Designing a Small Binder for Dihydroflavonol 4-Reductase

The target is dihydroflavonol 4-reductase from land plants, an enzyme on the route to anthocyanin pigments. The binder, a 79-residue miniprotein, covers a mixed surface in which leucines and aromatic rings form greasy patches among serines, backbone groups and a few positively charged side chains. The structures and the binding effects below are all computed, not measured, and may be mistaken.

Target sequence: MAEEKVCVTGAAGFVASWLIKRLLSAGYHVVGTVRDPGDAEKVAHLWRLEGAKERLRLVAADLTAEGSFDDAIAGCRGVFHTASPVVGVEDGCDPESRILRPAVDGTLNVLRSCKKNEALRRVVLTSSSSAVRARNDFDPAIPLDESSWSSEDLCRRLKIWYALSKTLAEKAAWRFCDENNIDLVTVLASFIIGPSLPSHLSSTSSDVLGLLKGETQRFQMHGRMGYVHIDDVALAHIMVYEKDNAEGRYICSSAVLENDELAAILSHRYPTLPIPRRFEKAAGHRASGYEFDTSKLKRLGMNRYRMPPPPGPYTGKSSLALVARASAFTVGLVYGSVKLKFLKMKAKSSKKTEAKEHH
Starting binder: SEAEYELEMAEEKLKSGDITALDAADLMALSDEYPDDPEIVAAADELLKKGLKMIDADDDVDYDDDDDDDYGYNRQYYF

In the starting model, helices 2 and 3 of the binder lie near the target's Leu212, Lys213, Arg269, Tyr270 and Leu273. The binder's long, acidic C-terminal loop runs past the target's Leu201, Ser203, Ser206 and Arg218 towards Phe191 and Ile192. Each step below mutates the template, meaning the best design so far, and the first template is the starting binder.

1. The first step combined aspartate 26 to glutamate in helix 2 with aspartate 58 to lysine and aspartate 68 to asparagine in the loop. The model rated the trio neutral, so the template stayed. Asp58 had formed a salt bridge with the target's Arg218 and a hydrogen bond to its Ser206; Lys58 instead set a like charge near Arg218. Glu26 packed on the target's Lys339, while residue 68 made only glancing contacts before and after. The contacts do not show what offset the lost salt bridge.

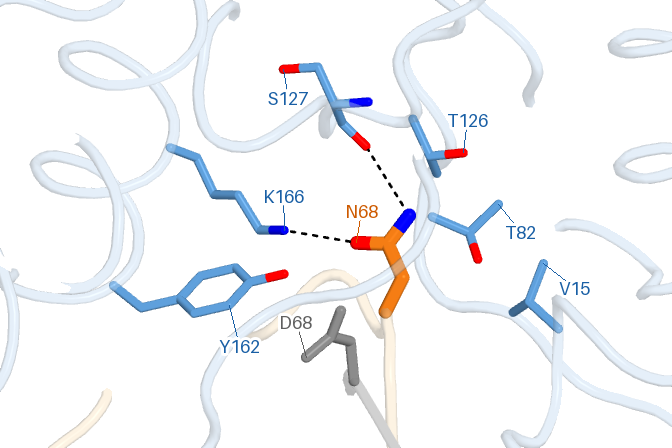
Aspartate 68 to asparagine, with the old side chain gray, the new one orange and target residues blue, including Val15, Thr82 and Tyr162. Only one of the repeated predictions is pictured each time, with dashes for its possible hydrogen bonds; some don't hold up in repeat predictions, and the text doesn't count them.

2. Next came aspartate 32 to glutamate in helix 2 and aspartate 68 to glycine in the loop. Together they were predicted to be advantageous, and the double mutant became the template. Glu32 kept the salt bridge with the target's Arg269 and the packing on Val334, and also reached Thr330. Gly68 made no steady contact, but Asp68 had made little. Perhaps the longer acid simply reaches more of the target without giving up its charge, though the two mutations were not separated.

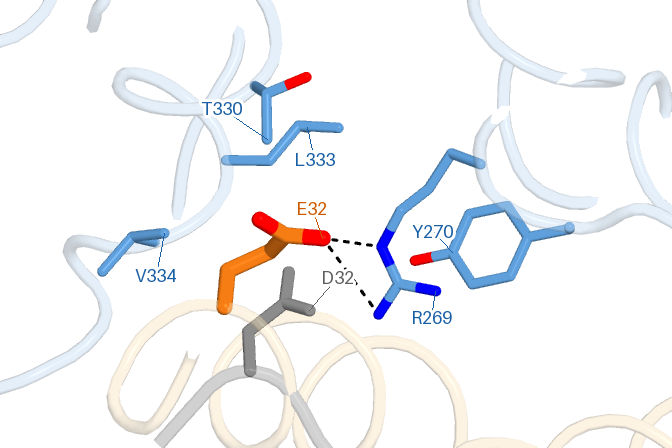
Aspartate 32 to glutamate, near the target's Arg269, Thr330 and Val334.

3. Serine 31 to lysine, leucine 52 to threonine and aspartate 59 to isoleucine were then tried together. The model scored this far below the template, which was kept, and it found no trustworthy binding arrangement. Ser31 had hydrogen-bonded to the target's Arg269, and Leu52, in helix 3, had packed on Leu212, Lys213 and Leu273. Asp59 had only brushed Leu201. Threonine is smaller and more polar than leucine, which probably suits that greasy patch less well.

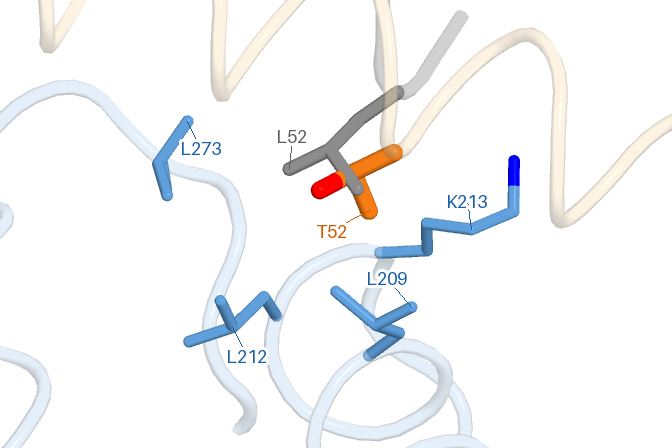
Leucine 52 to threonine, near the target's Leu212, Lys213 and Leu273.

4. This step joined glutamate 12 to valine in helix 1, alanine 24 to glutamine in helix 2 and phenylalanine 79 to leucine at the C-terminus. The set was predicted to weaken binding, and the template was unchanged. Glu12 had no steady contact, Ala24 packed on the target's Leu209, and Phe79 lightly touched Leu158 and Ile160. The variant's own pose was too uncertain to read. One plausible cost is the bulkier, polar glutamine beside Leu209.

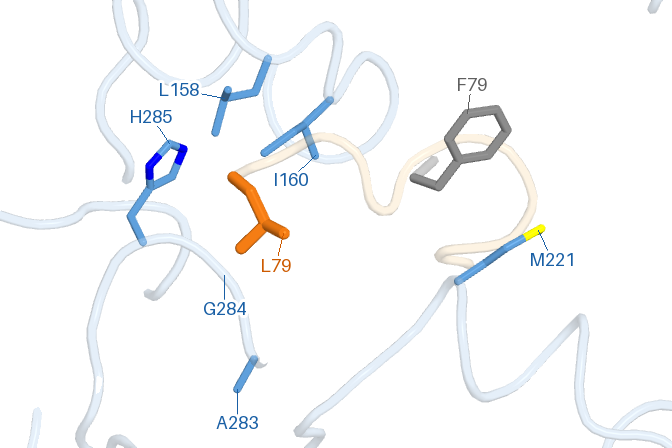
Phenylalanine 79 to leucine, near the target's Leu158, Ile160 and Met221.

5. Lysine 49 to arginine in helix 3 was combined with aspartate 67 to alanine and tyrosine 77 to proline in the loop. The model judged the trio beneficial, and it became the template. Arg49 still packed on the target's Leu273, though no longer on Thr272. Ala67 packed on Phe14, which Asp67 had only grazed. Pro77 lost Tyr77's contacts with Ile99 and Trp161, while the binder's Tyr78 gained one with His285. An uncharged alanine may suit Phe14 better than an acid, but the credit is shared.

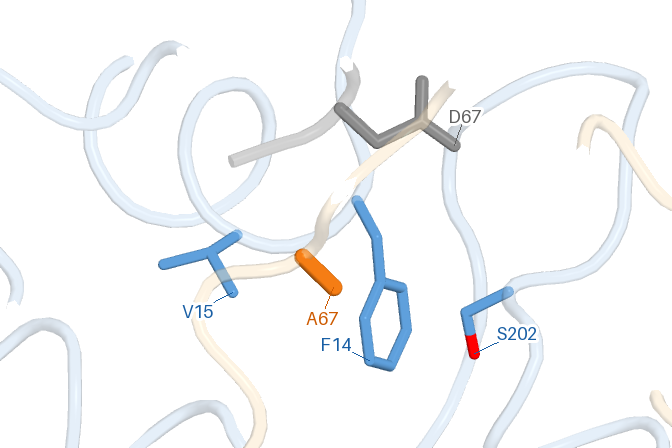
Aspartate 67 to alanine, near the target's Phe14, Val15 and Ser202.

6. Tyrosine 34 to asparagine, aspartate 70 to tyrosine and asparagine 74 to valine followed, all in loops. The combination was predicted to be strongly damaging, so the template stood. Only residue 70 had a steady contact beforehand, a hydrogen bond from its backbone to the target's Tyr162. With no reliable pose for the variant, the contacts do not explain the size of the drop or say which mutation caused it.

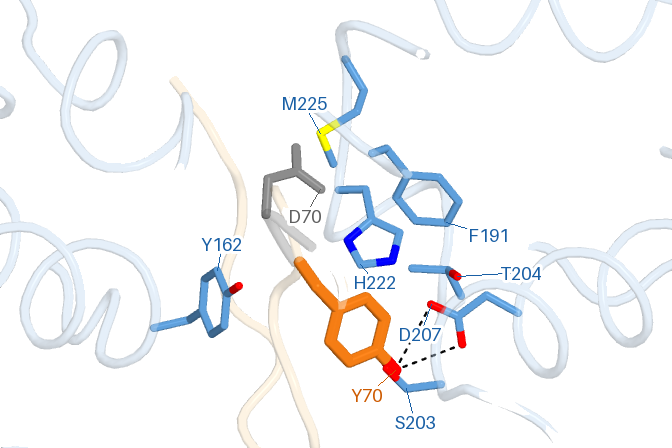
Aspartate 70 to tyrosine, near the target's Tyr162, Ser203 and Thr204.

7. Alanine 57 to proline, in the loop after helix 3, was tested alone. By the model it was more likely to bind, and it was carried forward. Residue 57 kept its backbone hydrogen bond to the target's Ser206 and its packing on Leu209, and added packing on Ser206 and Lys213. The binder's Ala24 also regained contact with Leu209. Proline's larger side chain probably covers more of this patch.

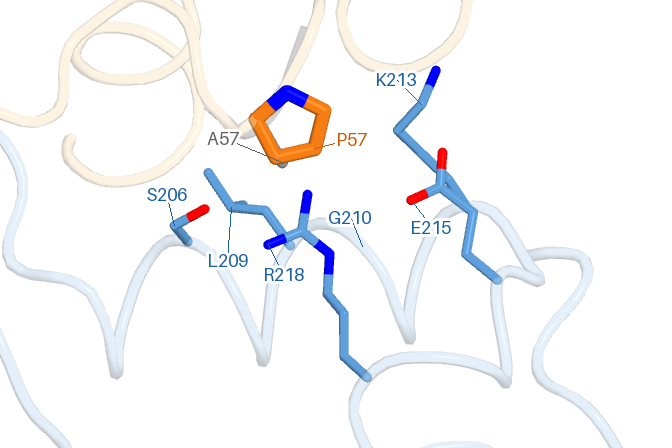
Alanine 57 to proline, near the target's Ser206, Leu209 and Lys213.

8. Glutamate 33 to lysine, tyrosine 34 to isoleucine and leucine 48 to phenylalanine were introduced together. This scored far below the template, which remained in place, and no dependable pose emerged. Glu33 had packed on the target's Tyr335, Gly336 and Lys339, Tyr34 had lightly touched Leu340 and Leu343, and Leu48 had packed on Tyr270. A lysine at 33 would bring a like charge towards Lys339, a possible contributor.

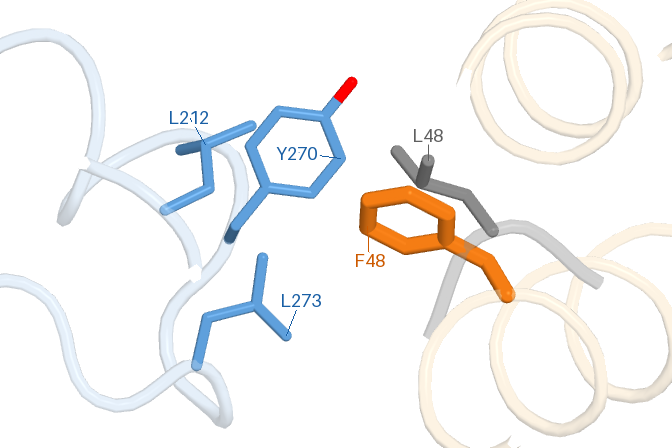
Leucine 48 to phenylalanine, near the target's Leu212, Tyr270 and Leu273.

9. Two neighbours in helix 2 changed here: glutamate 32 to leucine and glutamate 33 to arginine. The pair was predicted to be deleterious, and the template was retained. Leu32 gained packing on the target's Leu333, where Glu32 had made only passing contacts in this template. Arg33, however, lost the packing on Tyr335, Gly336 and Lys339 and merely grazed Ser337. That loss may outweigh the leucine's gain.

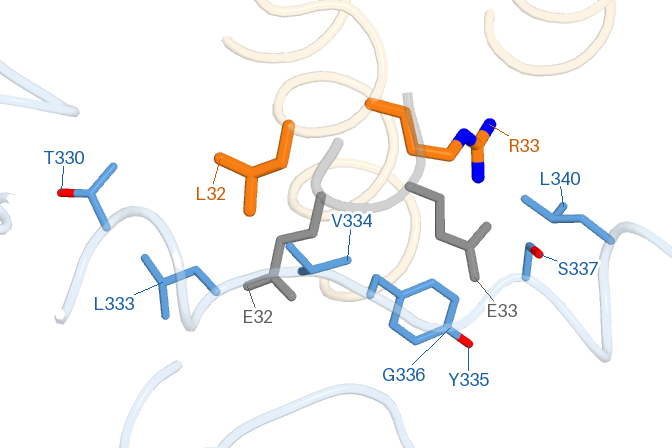
Glutamate 32 to leucine and glutamate 33 to arginine, near the target's Leu333, Tyr335 and Ser337.

10. Aspartate 66 to glutamate, in the loop, was a single mutation. It was less likely to bind, by the model, and was not kept. Asp66 had lightly touched the target's Leu63, Ser84, Pro85 and Val86; Glu66 packed on Arg35 and formed a salt bridge with it. Elsewhere, the binder's Ala24 lost its packing on Leu209. The longer acid was perhaps drawn towards Arg35 at the expense of a better overall fit.

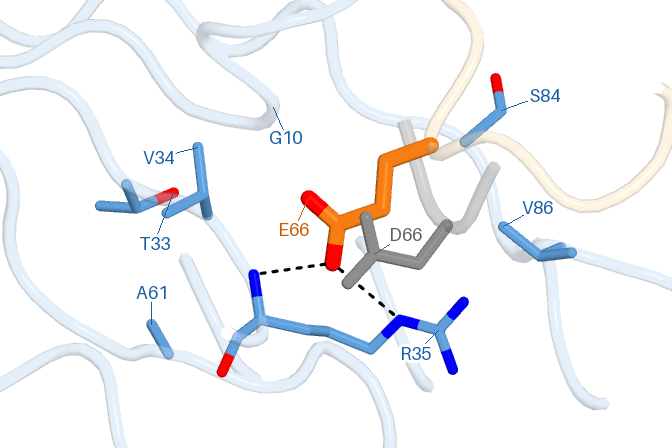
Aspartate 66 to glutamate, near the target's Arg35, Ser84 and Val86.

11. Alanine 21 to glutamate in helix 2 was paired with glutamine 76 to tyrosine near the C-terminus. The pair was predicted to weaken binding severely, leaving the template as it was. Ala21 had sat lightly against the target's Leu201 and Leu209, and Gln76 had packed on Ile160. The new pose could not be trusted. A charged glutamate beside two leucines is a likely mismatch, though tyrosine 76 may share the blame.

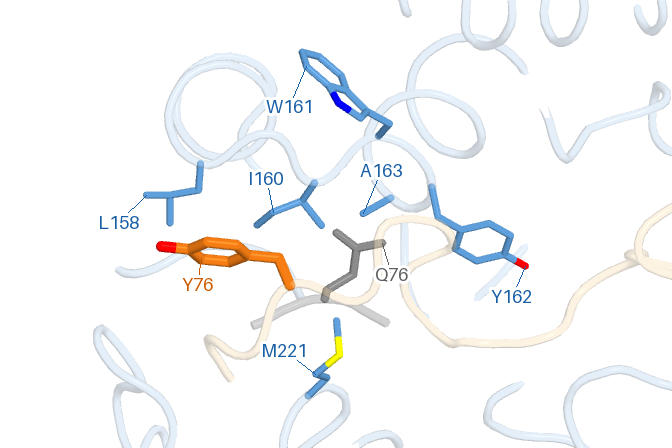
Glutamine 76 to tyrosine, near the target's Leu158, Ile160 and Trp161.

12. Aspartate 26 to histidine, aspartate 66 to asparagine and aspartate 70 to tyrosine came next, the last repeated from step 6 in new company. Together they scored above the template and replaced it. Asn66 hydrogen-bonded to the target's Lys166 and to the backbone of Thr82, and packed on Ser84. Tyr70 packed on Tyr162, while His26 only grazed Ser196. Hydrogen bonds from the binder's Asp58 to Ser206 and Asp65 to His200 were lost. The neutral, polar asparagine seems well matched to its new partners, but its share of the gain is unknown.

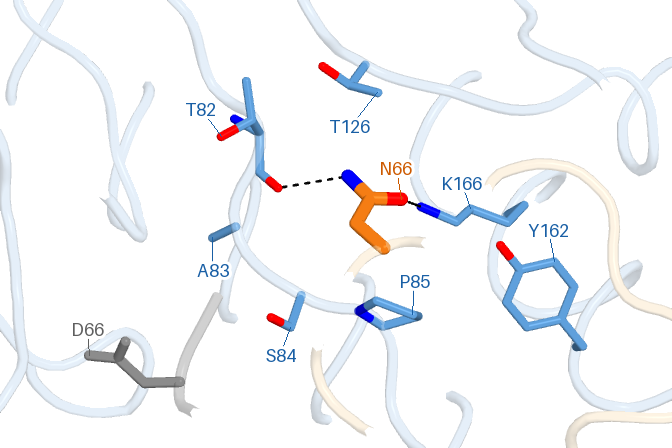
Aspartate 66 to asparagine, near the target's Thr82, Ser84 and Lys166.

13. Leucine 22 to isoleucine, isoleucine 55 to valine and aspartate 69 to glycine were combined. The result was predicted to be tolerated, with no real change, so the template was kept. Ile22 held the target's Leu201 but not Ser199, and Val55 kept its backbone hydrogen bond to Lys213. Gly69 lost a dense network, including a salt bridge with Arg133 and hydrogen bonds to Ser129 and Ser130. The contacts do not explain why so large a loss cost so little.

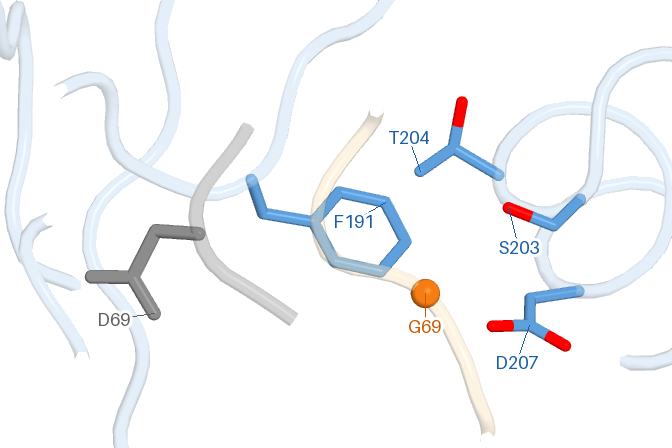
Aspartate 69 to glycine, near the target's Phe191, Ser203 and Thr204.

14. Leucine 22 to lysine was joined by tyrosine 70 to glutamate. The model called this pair highly deleterious, and the template survived. Lys22 hydrogen-bonded to the backbone of the target's Pro198 and still packed on Ser199, but lost Leu201. Glu70 exchanged packing on Tyr162 for packing on Thr204. New salt bridges from the binder's Glu32 to Arg269 and Asp62 to Lys42 did not rescue the score. Losing greasy contact with Leu201 probably hurt.

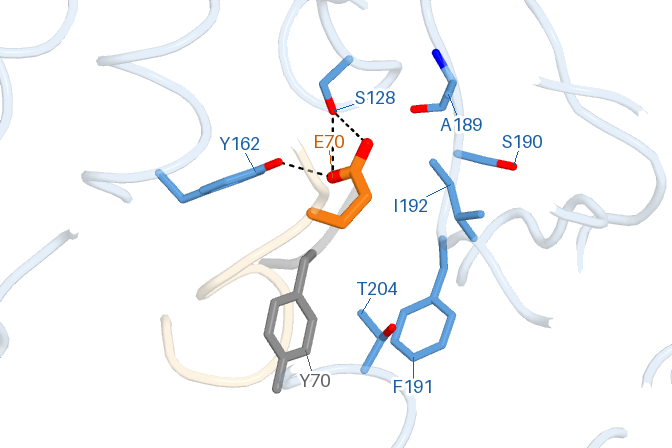
Tyrosine 70 to glutamate, near the target's Tyr162, Ile192 and Thr204.

15. Serine 31 to tyrosine, aspartate 59 to methionine and asparagine 66 to methionine were tried as a set. Binding was predicted to be much weaker, and the template did not change. Tyr31 packed on the target's Tyr270 but lost the hydrogen bond to Arg269, and the binder's Asp45 lost its salt bridge with that same arginine. Met59 made no steady contact. Met66 packed on Tyr162 and Ser203 but, lacking asparagine's polar group, could not replace the hydrogen bonds to Thr82 and Lys166.

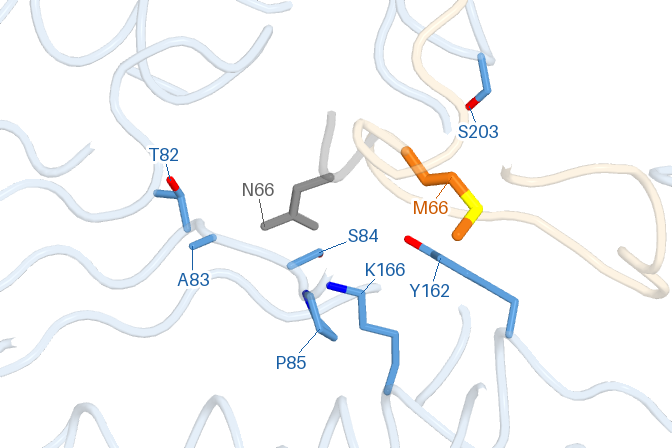
Asparagine 66 to methionine, near the target's Thr82, Tyr162 and Lys166.

16. Valine 41 to methionine in helix 3 was paired with valine 61 to histidine in the loop. The two were predicted to be very damaging, and the template was kept. Met41 packed on the target's Arg269, which Val41 had only brushed. His61 gained a hydrogen bond to Ser203 and kept packing on Ser203 and Ser206, but lost Leu201. Polar histidine is probably a poorer partner for that leucine than valine.

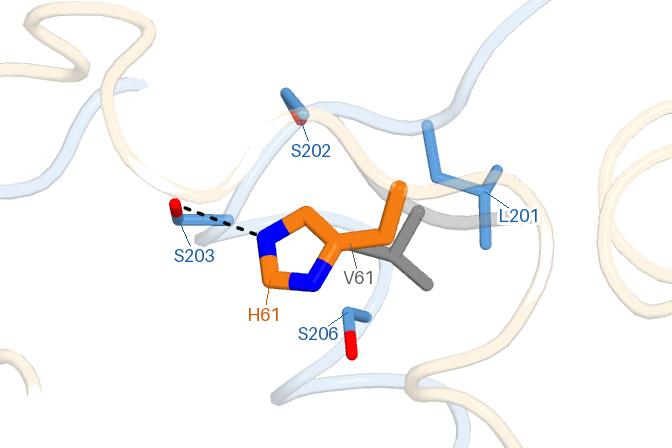
Valine 61 to histidine, near the target's Leu201, Ser203 and Ser206.

The best design overall is therefore the template set in step 12. It carries nine mutations and is predicted to bind far better than the starting binder.

Final binder: SEAEYELEMAEEKLKSGDITALDAAHLMALSEEYPDDPEIVAAADELLRKGLKMIDPDDDVDYDDNAGDYYGYNRQPYF

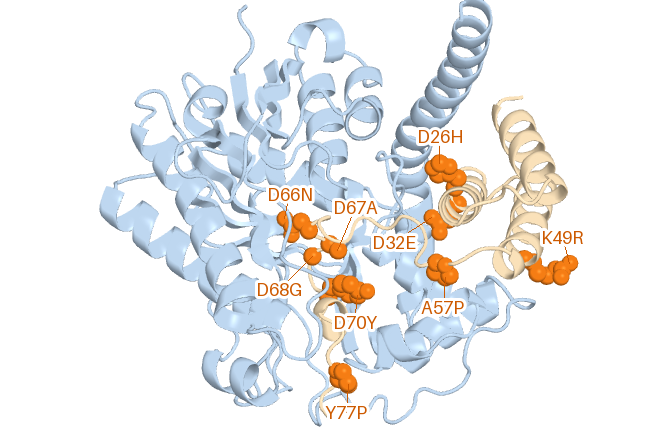
The whole final complex, with the target pale blue, the binder pale orange and the side chains that differ from the start shown as orange spheres.

What does this target want from a binder? The predictions favor greasy side chains facing its leucines: Leu22 and Val61 on Leu201, Ala24 and Pro57 on Leu209, and Leu52 on Leu212 and Leu273. Isoleucine was tolerated at 22, whereas sets with lysine there, threonine at 52 or histidine at 61 fared far worse. Proline at 57 has the clearest support, having been tested alone.

Around Arg269, the model favors small, polar Ser31 and acidic Asp45; both sets that replaced Ser31 lost badly. Glutamate also looks suitable at 32 and 33, though the evidence comes from combinations. At 66, a neutral side chain able to hydrogen-bond looks best: glutamate alone was worse, and a set with methionine was much worse. Tyrosine at 70 can pack on Tyr162, but its record is mixed, so its value may depend on its neighbours.

The predictions advise against putting charge or extra polarity against the leucines, and against trading a good fit for one new salt bridge. They also warn against judging a position by its contacts alone, since Asp69, the best connected residue in the loop, was replaced within a set at no clear cost.